# Mutating a minibinder against a carboxymuconolactone decarboxylase-like protein

The target is a carboxymuconolactone decarboxylase-like domain-containing protein from Zetaproteobacteria bacterium CG2_30_59_37: MDFTLHTIETAPEAIRPELEGAQKKFGAIPNLYRGLAESPAALKIYLHMSETLYKFGRLTPVEQQVVYLSISAENDCGYCVGAHSTLATMVNMPEEVLVELREKTTLSDLKLDALRRFALSALQNRGGVPEEDLATFAAAGYEQTHAIEVLTILGQKIISNYFNHLTDTPLDPMFAPFAWQAGK

The starting design is a 68-residue minibinder: NEKEEKIEEFMESYKRMLKMAKRLKRRRAARKNDGDDDDDEYEKDIEEGLKYLKKFFLRALMVMLEEM

Folding the sequences together gives this model.
């Protein structure tokens, strides 16, 4: 089964406005979007998740990227680590935090590390987060709304991390400065 | 004024991105023991990507200034 990196002209009509919007916003259509466009429903949901989390999320933009990067590195998705490293610098993530996330080490920022640990625990335990990880998360000042948003990001990254593994999505030129390989 | 503040914020964000990209490049070089030809292709890929990011930041800045 072959998957298409759609152009605006080859994509289903229902999703072409979203691809045009991405072209206008980024100057190029991310390859992830070009692949997901085979299912207009999938891409619409994916884009809406990002937009809604950014606009209404209680997790800050930096905190959201901590979760995106933690999950993507754990799932060995080089595309998403590259893309989210780029986005993390755009939202002013501290340099040392980004390096620590990419190297899959404990974060020196204790609050962000509690967030990272909760995200990884939720992923590893299929949502059955052990009481000690939940207690550490709460002690760092995170609440139920943050836990739910971590799960929301996890769901979104299952879509993209798994799609990128399934289809071997090539990394876009604009993400190349932040390219990442698992185990390096 | 408000436009000047937005331009400054944009330039600071772009400078941080360049600094991080250079740091990641240095960390890769520090882990190598030999003069591998892959270094030339890696350098070209990074330079190409940085050109795309510069265009992206300029486009975002222009859209923001037009909205002001």
């Amino acid at each position: 089964m072959d998957f298409t990196l759609h152009t605006i002209e080859t994509a289903p009509e229902a999703i072409r406005p979203e691809l045009e919007g991405a072209q206008k916003k980024f100057g190029a259509i991310p390859n992830l979007y070009r692949g997901l466009a085979e299912s207009p429903a999938a891409l619409k949901i994916y884009l809406h998740m990002s937009e809604t989390l950014y606009k209404f999320g209680r997790l800050t933009p930096v905190e959201q990227q901590v979760v995106y990067l933690s999950i993507s590195a754990e799932n060995d998705c080089g595309y998403c680590v590259g893309a989210h490293s780029t986005l993390a610098t755009m939202v002013n993530m501290p340099e040392e935090v980004l390096v620590e996330l990419r190297e899959k080490t404990t974060l020196s920022d204790l609050k962000l590390d509690a967030l990272r640990r909760f995200a990884l625990s939720a992923l590893q335990n299929r949502g059955g987060v052990p009481e000690e990880d939940l207690a550490t998360f709460a002690a760092a000042g995170y609440e139920q709304t943050h836990a739910i948003e971590v799960l929301t990001i996890l769901g979104q990254k299952i879509i993209s991390n798994y799609f990128n593994h399934l289809t071997d999505t090539p990394l876009d030129p604009m993400f190349a400065p932040f390219a990442w390989q698992a185990g390096k | 004024n408000e436009k000047e503040e937005k331009i400054e914020e944009f330039m600071e964000s772009y400078k941080r991105m360049l600094k991080m990209a250079k740091r990641l490049k240095r960390r890769r070089a520090a882990r190598k023991n030999d003069g591998d030809d892959d270094d030339d292709e890696y350098e070209k890929d990074i330079e190409e990507g940085l050109k795309y990011l510069k265009k992206f930041f300029l486009r975002a800045l222009m859209v923001m200034l037009e909205e002001m």

All structures and binding effects here are model predictions, and experiments might show otherwise.

The binder lays two helices across the site. Helix 1 follows the target stretch from Thr89 to Glu103, pairing basic side chains with Glu95 and Glu103, and also reaches Phe178. Helix 2 covers a largely nonpolar surface formed by target Phe26, Gly27, Met90, Pro173, Met174 and Pro177. Each round mutates the incumbent, the best design so far, and is compared with it.

## Round 1: Arg59Ser + Val63Phe

With Arg59Ser + Val63Phe applied, predicted affinity rises, and the pair enters the incumbent. On helix 2, Arg59 lay against target Gly27; the short serine hydrogen-bonds to that backbone and touches target Phe26. Phe63 reaches target Lys25, where valine had no lasting contact. An aromatic ring can rest along a lysine's hydrocarbon stem, but either mutation could explain the gain.

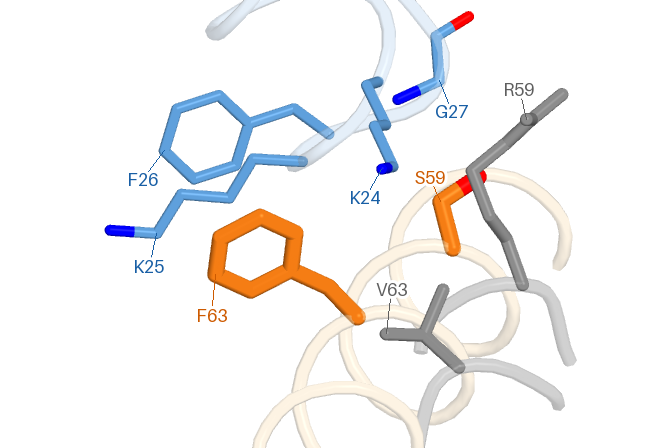
Arg59Ser + Val63Phe beside target Lys24 to Gly27, with old side chains gray, new ones orange and target residues blue. Dashes in these pictures mark polar contacts in a single prediction; the text counts only contacts that most of the models share.

## Round 2: Glu2Ala + Asp45Tyr

Under Glu2Ala + Asp45Tyr, binding is expected to strengthen, so both are kept. Binder position 2 stays off the target. On helix 2, Asp45 only grazed target Ala176, whereas tyrosine settles against it. A ring plausibly suits that methyl group better than a carboxylate does, though it is not tested alone.

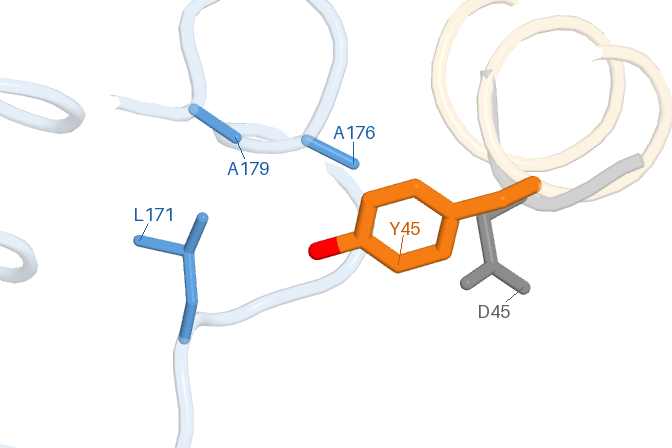
Asp45Tyr near target Leu171, Ala176 and Ala179.

## Round 3: Met20Ile + Ala60Val

Modelled affinity after Met20Ile + Ala60Val is improved, giving a new incumbent. On helix 1, Ile20 keeps methionine's contacts with target Thr89, Glu95 and Phe178 but gives up Leu98 and Val99. On helix 2, Val60 retains a backbone hydrogen bond to target Lys25 and adds contact with Phe26 and Met90. Filling that nonpolar space may be the benefit, although the two effects cannot be separated.

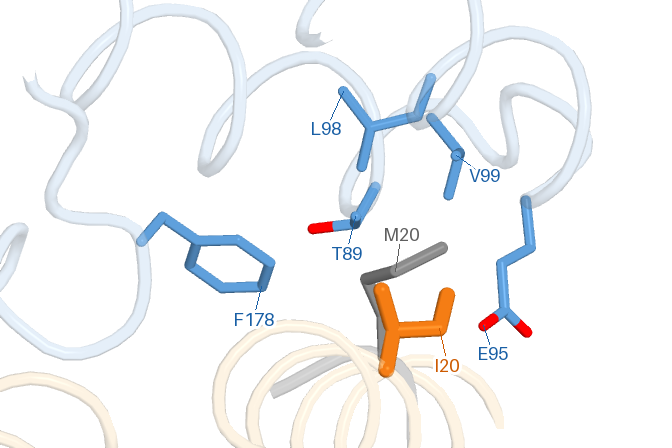
Met20Ile among target Thr89, Glu95, Leu98, Val99 and Phe178.

## Round 4: Phe57Lys

Phe57Lys modifies helix 2, and predicted affinity falls; the incumbent stands. Phenylalanine rested on target Met90, while lysine finds no lasting partner. The binder's neighboring Phe56 also loses target Met90 and Phe175. A charged, flexible chain seems a poor substitute for a ring on this greasy surface.

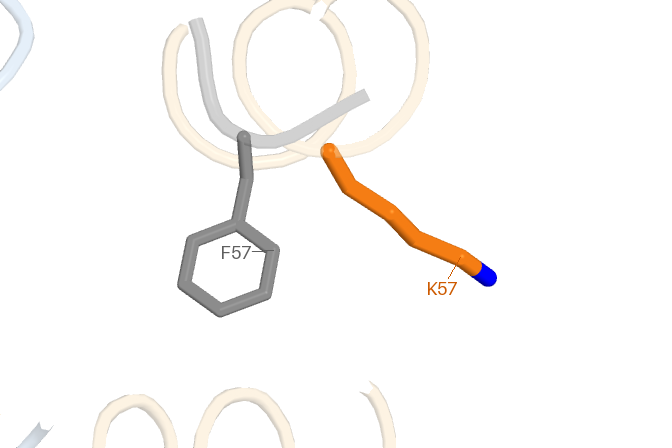
Phe57Lys, with the old binder laid onto the new pose and no target residue near enough to draw.

## Round 5: Phe56Tyr

With Phe56Tyr applied, computed binding weakens sharply, and the mutation is dropped. Binder Phe56 nestled among target Phe26, Thr86, Met90, Met174 and Phe175. Tyrosine keeps only Phe26, and binder Val60 loses its backbone bond to target Lys25. The added hydroxyl may be hard to accommodate in this design's arrangement of the pocket.

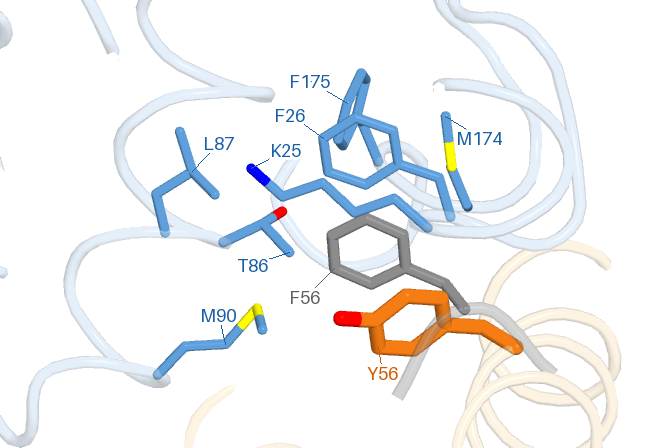
Phe56Tyr with target Phe26, Thr86, Met90, Met174 and Phe175.

## Round 6: Lys55Phe + Ser59His + Phe63Ser

Predicted affinity after Lys55Phe + Ser59His + Phe63Ser is reduced, so none is kept. Binder Lys55 and Ser59 both hydrogen-bonded to the backbone of target Gly27. Phe55 leaves the interface, and His59 touches Gly27 without the bond. Ser63 gives up target Lys25 and merely brushes Lys24. This edge of the site probably benefits from both hydrogen bonding and nonpolar cover, but no single loss can be blamed.

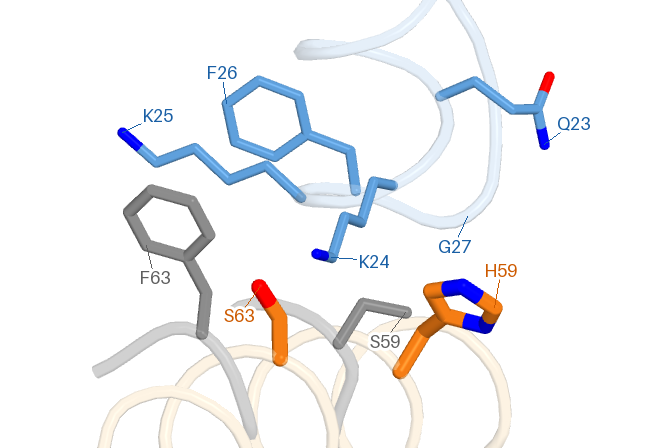
Ser59His + Phe63Ser alongside target Gln23 to Gly27.

## Round 7: Ala21Asp

Ala21Asp alters helix 1, and modelled affinity drops steeply; alanine stays. Its methyl group sat against target Phe178, whereas aspartate makes no lasting contact, and binder Met17 loses target Met90. A carboxylate is costly to strip of water, which likely makes it unwelcome beside that ring.

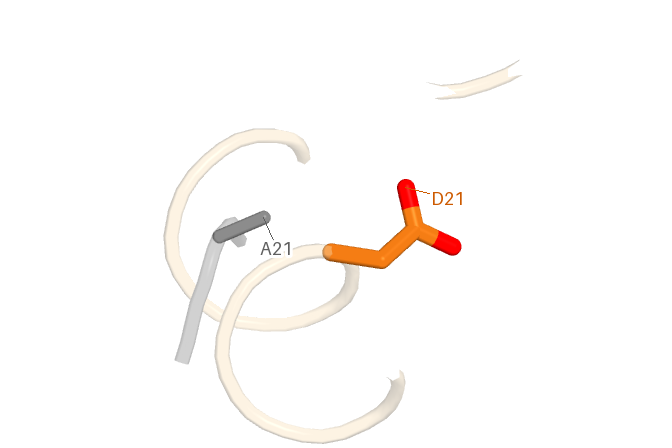
Ala21Asp, with the old binder overlaid on the new pose and no target residue close enough to show.

## Round 8: Met17Ala

With Met17Ala applied, binding is predicted to strengthen, and this becomes the incumbent. On helix 1, methionine touched target Thr89, Met90 and Phe178; alanine keeps Thr89 and Phe178. Meanwhile binder Arg16 hydrogen-bonds to target Asn92, and binder Leu53 reaches Phe178. Removing bulk may let the helices seat more comfortably.

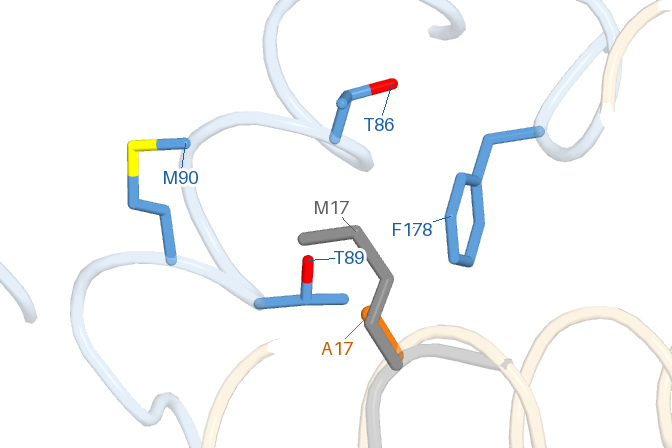
Met17Ala facing target Thr86, Thr89, Met90 and Phe178.

## Round 9: Lys19Ile + Tyr45Gln + Ile46Val

Computed affinity after Lys19Ile + Tyr45Gln + Ile46Val is higher, and all three are carried forward. Binder position 19 has no lasting contact either way. Gln45 stays on target Ala176 but loses tyrosine's hydrogen bond to the Leu171 backbone. Val46 keeps target Pro177 while releasing Ala176 and Ala179.

These losses do not explain the gain. One possible contribution is binder Arg28, which leaves the like-charged target Arg102, hydrogen-bonds to Gln181 and lies against Lys184.

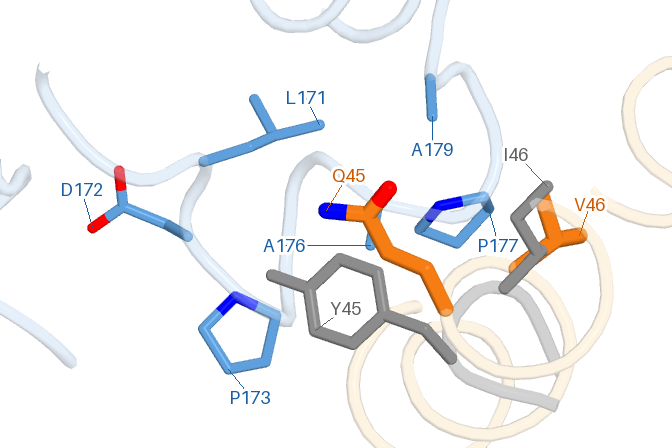
Tyr45Gln + Ile46Val near target Leu171, Ala176, Pro177 and Ala179.

## Round 10: Arg28Ser + Asp38Ser + Phe63Asn

Arg28Ser + Asp38Ser + Phe63Asn changes both helices, and expected affinity falls; the incumbent remains. Ser28 cannot match arginine's reach to target Gln181 and Lys184. Binder position 38 is marginal before and after. Asn63 still meets target Lys25, though with less nonpolar surface than phenylalanine. Positions 28 and 63 are both plausible culprits.

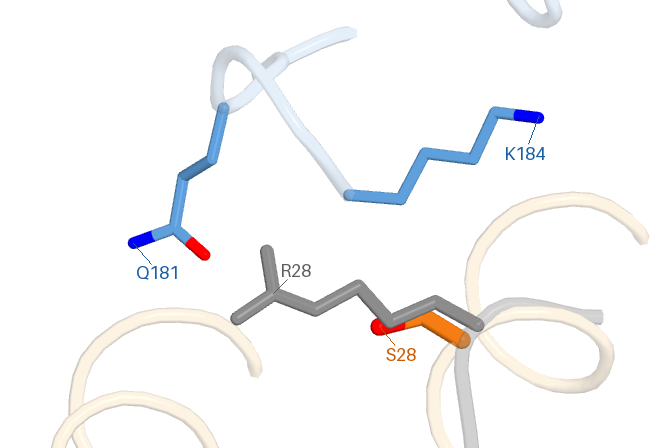
Arg28Ser with target Gln181 and Lys184.

## Round 11: Arg27Val + Leu50Val

With Arg27Val + Leu50Val applied, predicted binding is about the same, and the incumbent is retained. Val27 loses arginine's salt bridge to target Glu103 and its contact with Val99. Val50 only skims target Pro177, which leucine covered. Exposed salt bridges often contribute little because water competes for both charges, and a new one between binder Asp39 and target Lys184 may compensate.

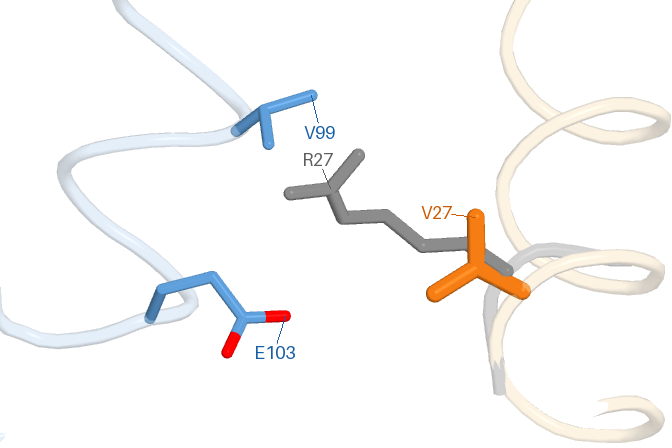
Arg27Val opposite target Val99 and Glu103.

## Round 12: Ser13His + Ala17Leu

Modelled affinity after Ser13His + Ala17Leu is much lower, and both are discarded. His13 trades serine's hydrogen bond with target Asn92 for one with the Met90 backbone. Leu17 touches target Thr86, Met90 and Phe178 as well as alanine's Thr89, but binder Phe10 loses Met90 and binder Arg16 loses its bond to Asn92. Together with round 8, this suggests that bulk at 17 displaces helix 1, although histidine may share the blame.

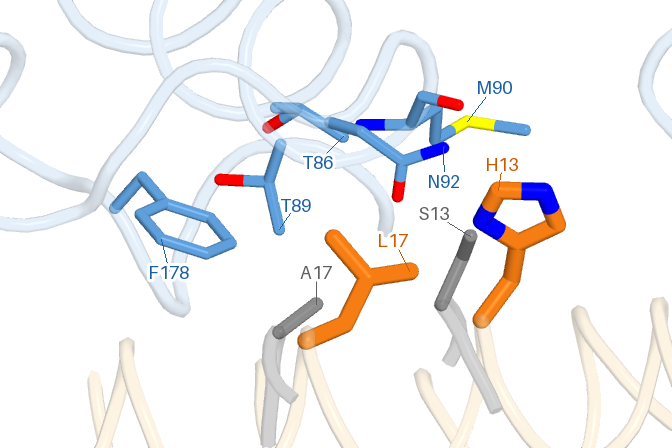
Ala17Leu + Ser13His with target Thr86, Thr89, Met90, Asn92 and Phe178.

## Round 13: Ala17Tyr + Tyr52Ile

Ala17Tyr + Tyr52Ile is introduced, and predicted affinity plunges; neither is kept. Binder Ala17 sat against target Thr89, and Tyr52 covered target Pro173 and Met174. The mutant cannot be placed reliably, so its contacts are unknown. Crowding at 17 would fit the earlier rounds, but losing the ring at 52 could also matter.

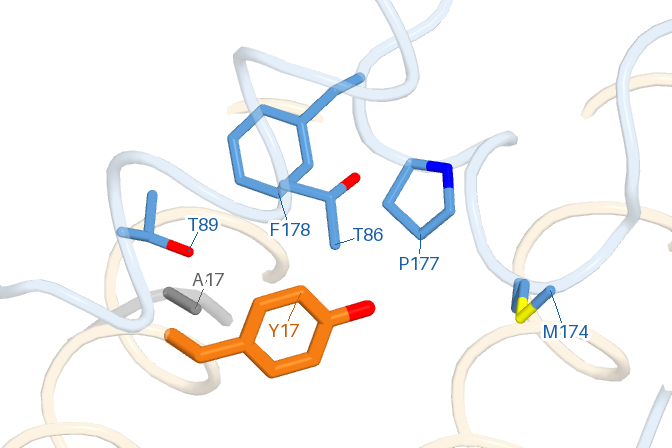
Ala17Tyr with target Thr86, Thr89, Met174, Pro177 and Phe178.

## Round 14: Leu50Tyr + Phe56Tyr

With Leu50Tyr + Phe56Tyr applied, computed binding is roughly maintained, leaving the incumbent in place. Tyr50 rests on target Pro177 as leucine did. Tyr56 now keeps target Phe26, Thr86, Met90, Met174 and Phe175, losing only Leu87. The contrast with round 5 shows that tolerance of this hydroxyl depends on context, perhaps on Tyr50 or on the mutations adopted since.

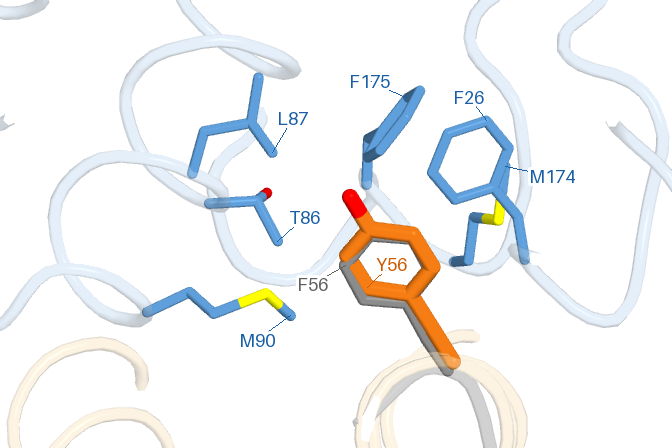
Phe56Tyr among target Phe26, Thr86, Leu87, Met90, Met174 and Phe175.

## Round 15: Ile20Leu + Arg23Asp

Expected affinity after Ile20Leu + Arg23Asp is essentially unchanged, so the incumbent stays. Leu20, of similar size and chemistry, preserves isoleucine's contacts with target Glu95 and Phe178. Asp23 forfeits the salt bridge to Glu95, and binder Arg27 loses its bridge to target Glu103. As in round 11, these charge pairs appear dispensable.

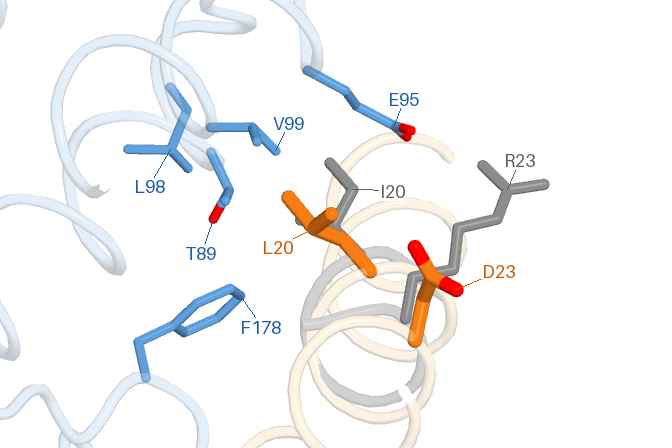
Ile20Leu + Arg23Asp near target Thr89, Glu95, Leu98, Val99 and Phe178.

## Round 16: Arg28Ala + Tyr42Leu + Ser59Asn

Arg28Ala + Tyr42Leu + Ser59Asn modifies the binder, and modelled affinity falls; the set is rejected. Ala28 loses target Gln181 and Lys184, and Leu42 loses tyrosine's contact with target Ala179. Asn59 keeps target Phe26 and adds Gly27. Shortening Arg28 again accompanies a predicted decline, which hints that its reach matters without isolating it.

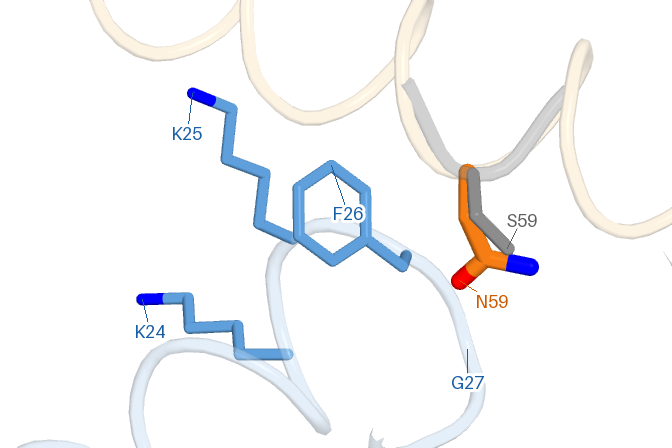
Ser59Asn beside target Lys24 to Gly27.

## Round 17: Ser13Arg

With Ser13Arg applied, predicted binding holds about level, and serine is retained. Arginine replaces serine's hydrogen bond to target Asn92 with one to the Met90 backbone, while lying against Asn92. This helix 1 position apparently has room for a long polar chain. Histidine made a similar exchange in round 12, which points further toward Leu17 as the problem there.

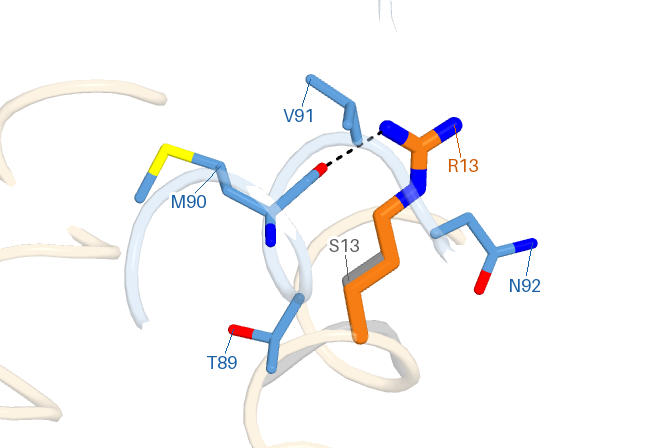
Ser13Arg next to target Thr89 to Asn92.

## Round 18: Ser13Arg + Arg16Asn

Computed affinity after Ser13Arg + Arg16Asn is little changed, and the incumbent stands. Arg13 again bonds to the backbone of target Met90 and touches Asn92, while the shorter Asn16 loses arginine's hydrogen bond to Asn92. Comparison with round 17 suggests that this bond adds little, at least with Arg13 present.

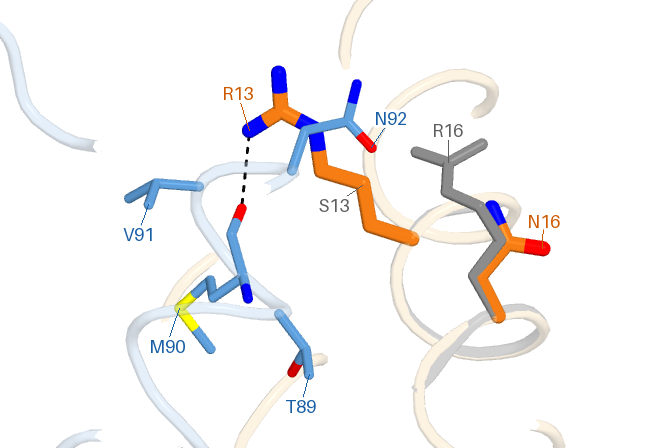
Ser13Arg + Arg16Asn by target Thr89 to Asn92.

## What this target wants from a binder

The best design is the incumbent from round 9: NAKEEKIEEFMESYKRALIIAKRLKRRRAARKNDGDDDDDEYEKQVEEGLKYLKKFFLSVLMFMLEEM

It carries Glu2Ala + Met17Ala + Lys19Ile + Met20Ile + Asp45Gln + Ile46Val + Arg59Ser + Ala60Val + Val63Phe. Its interface is modelled with confidence, and its predicted binding is far better than the starting design's.

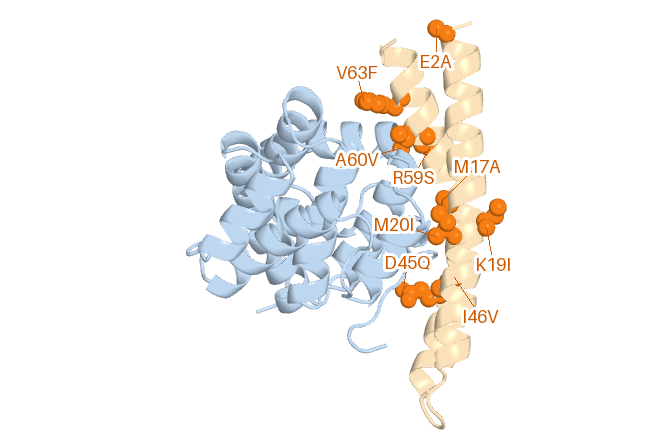
The whole final complex, with the target pale blue, the binder pale orange and side chains that differ from the start as orange spheres.

The predictions favor a nonpolar core on helix 2: phenylalanine at 56 in the pocket lined by target Phe26, Met90, Met174 and Phe175, and another at 57 on Met90. On helix 1, they favor alanine at 17 and 21, facing target Thr89 and Phe178, with a medium aliphatic side chain at 20.

With less certainty, because they were changed only in combination, they favor Lys55, Ser59, Val60 and Phe63 along target Lys25 to Gly27, Tyr52 over target Pro173 and Met174, and Arg28 reaching target Gln181 and Lys184. Binder positions 13, 16, 23, 27 and 50 look more forgiving.

The changes to avoid, by these predictions, are bulk at 17 and charge at 21 or 57. Tyrosine at 56 is a risk that depends on the rest of the binder. Overall, the models favor snug nonpolar fit over exposed salt bridges, even where that means a smaller side chain.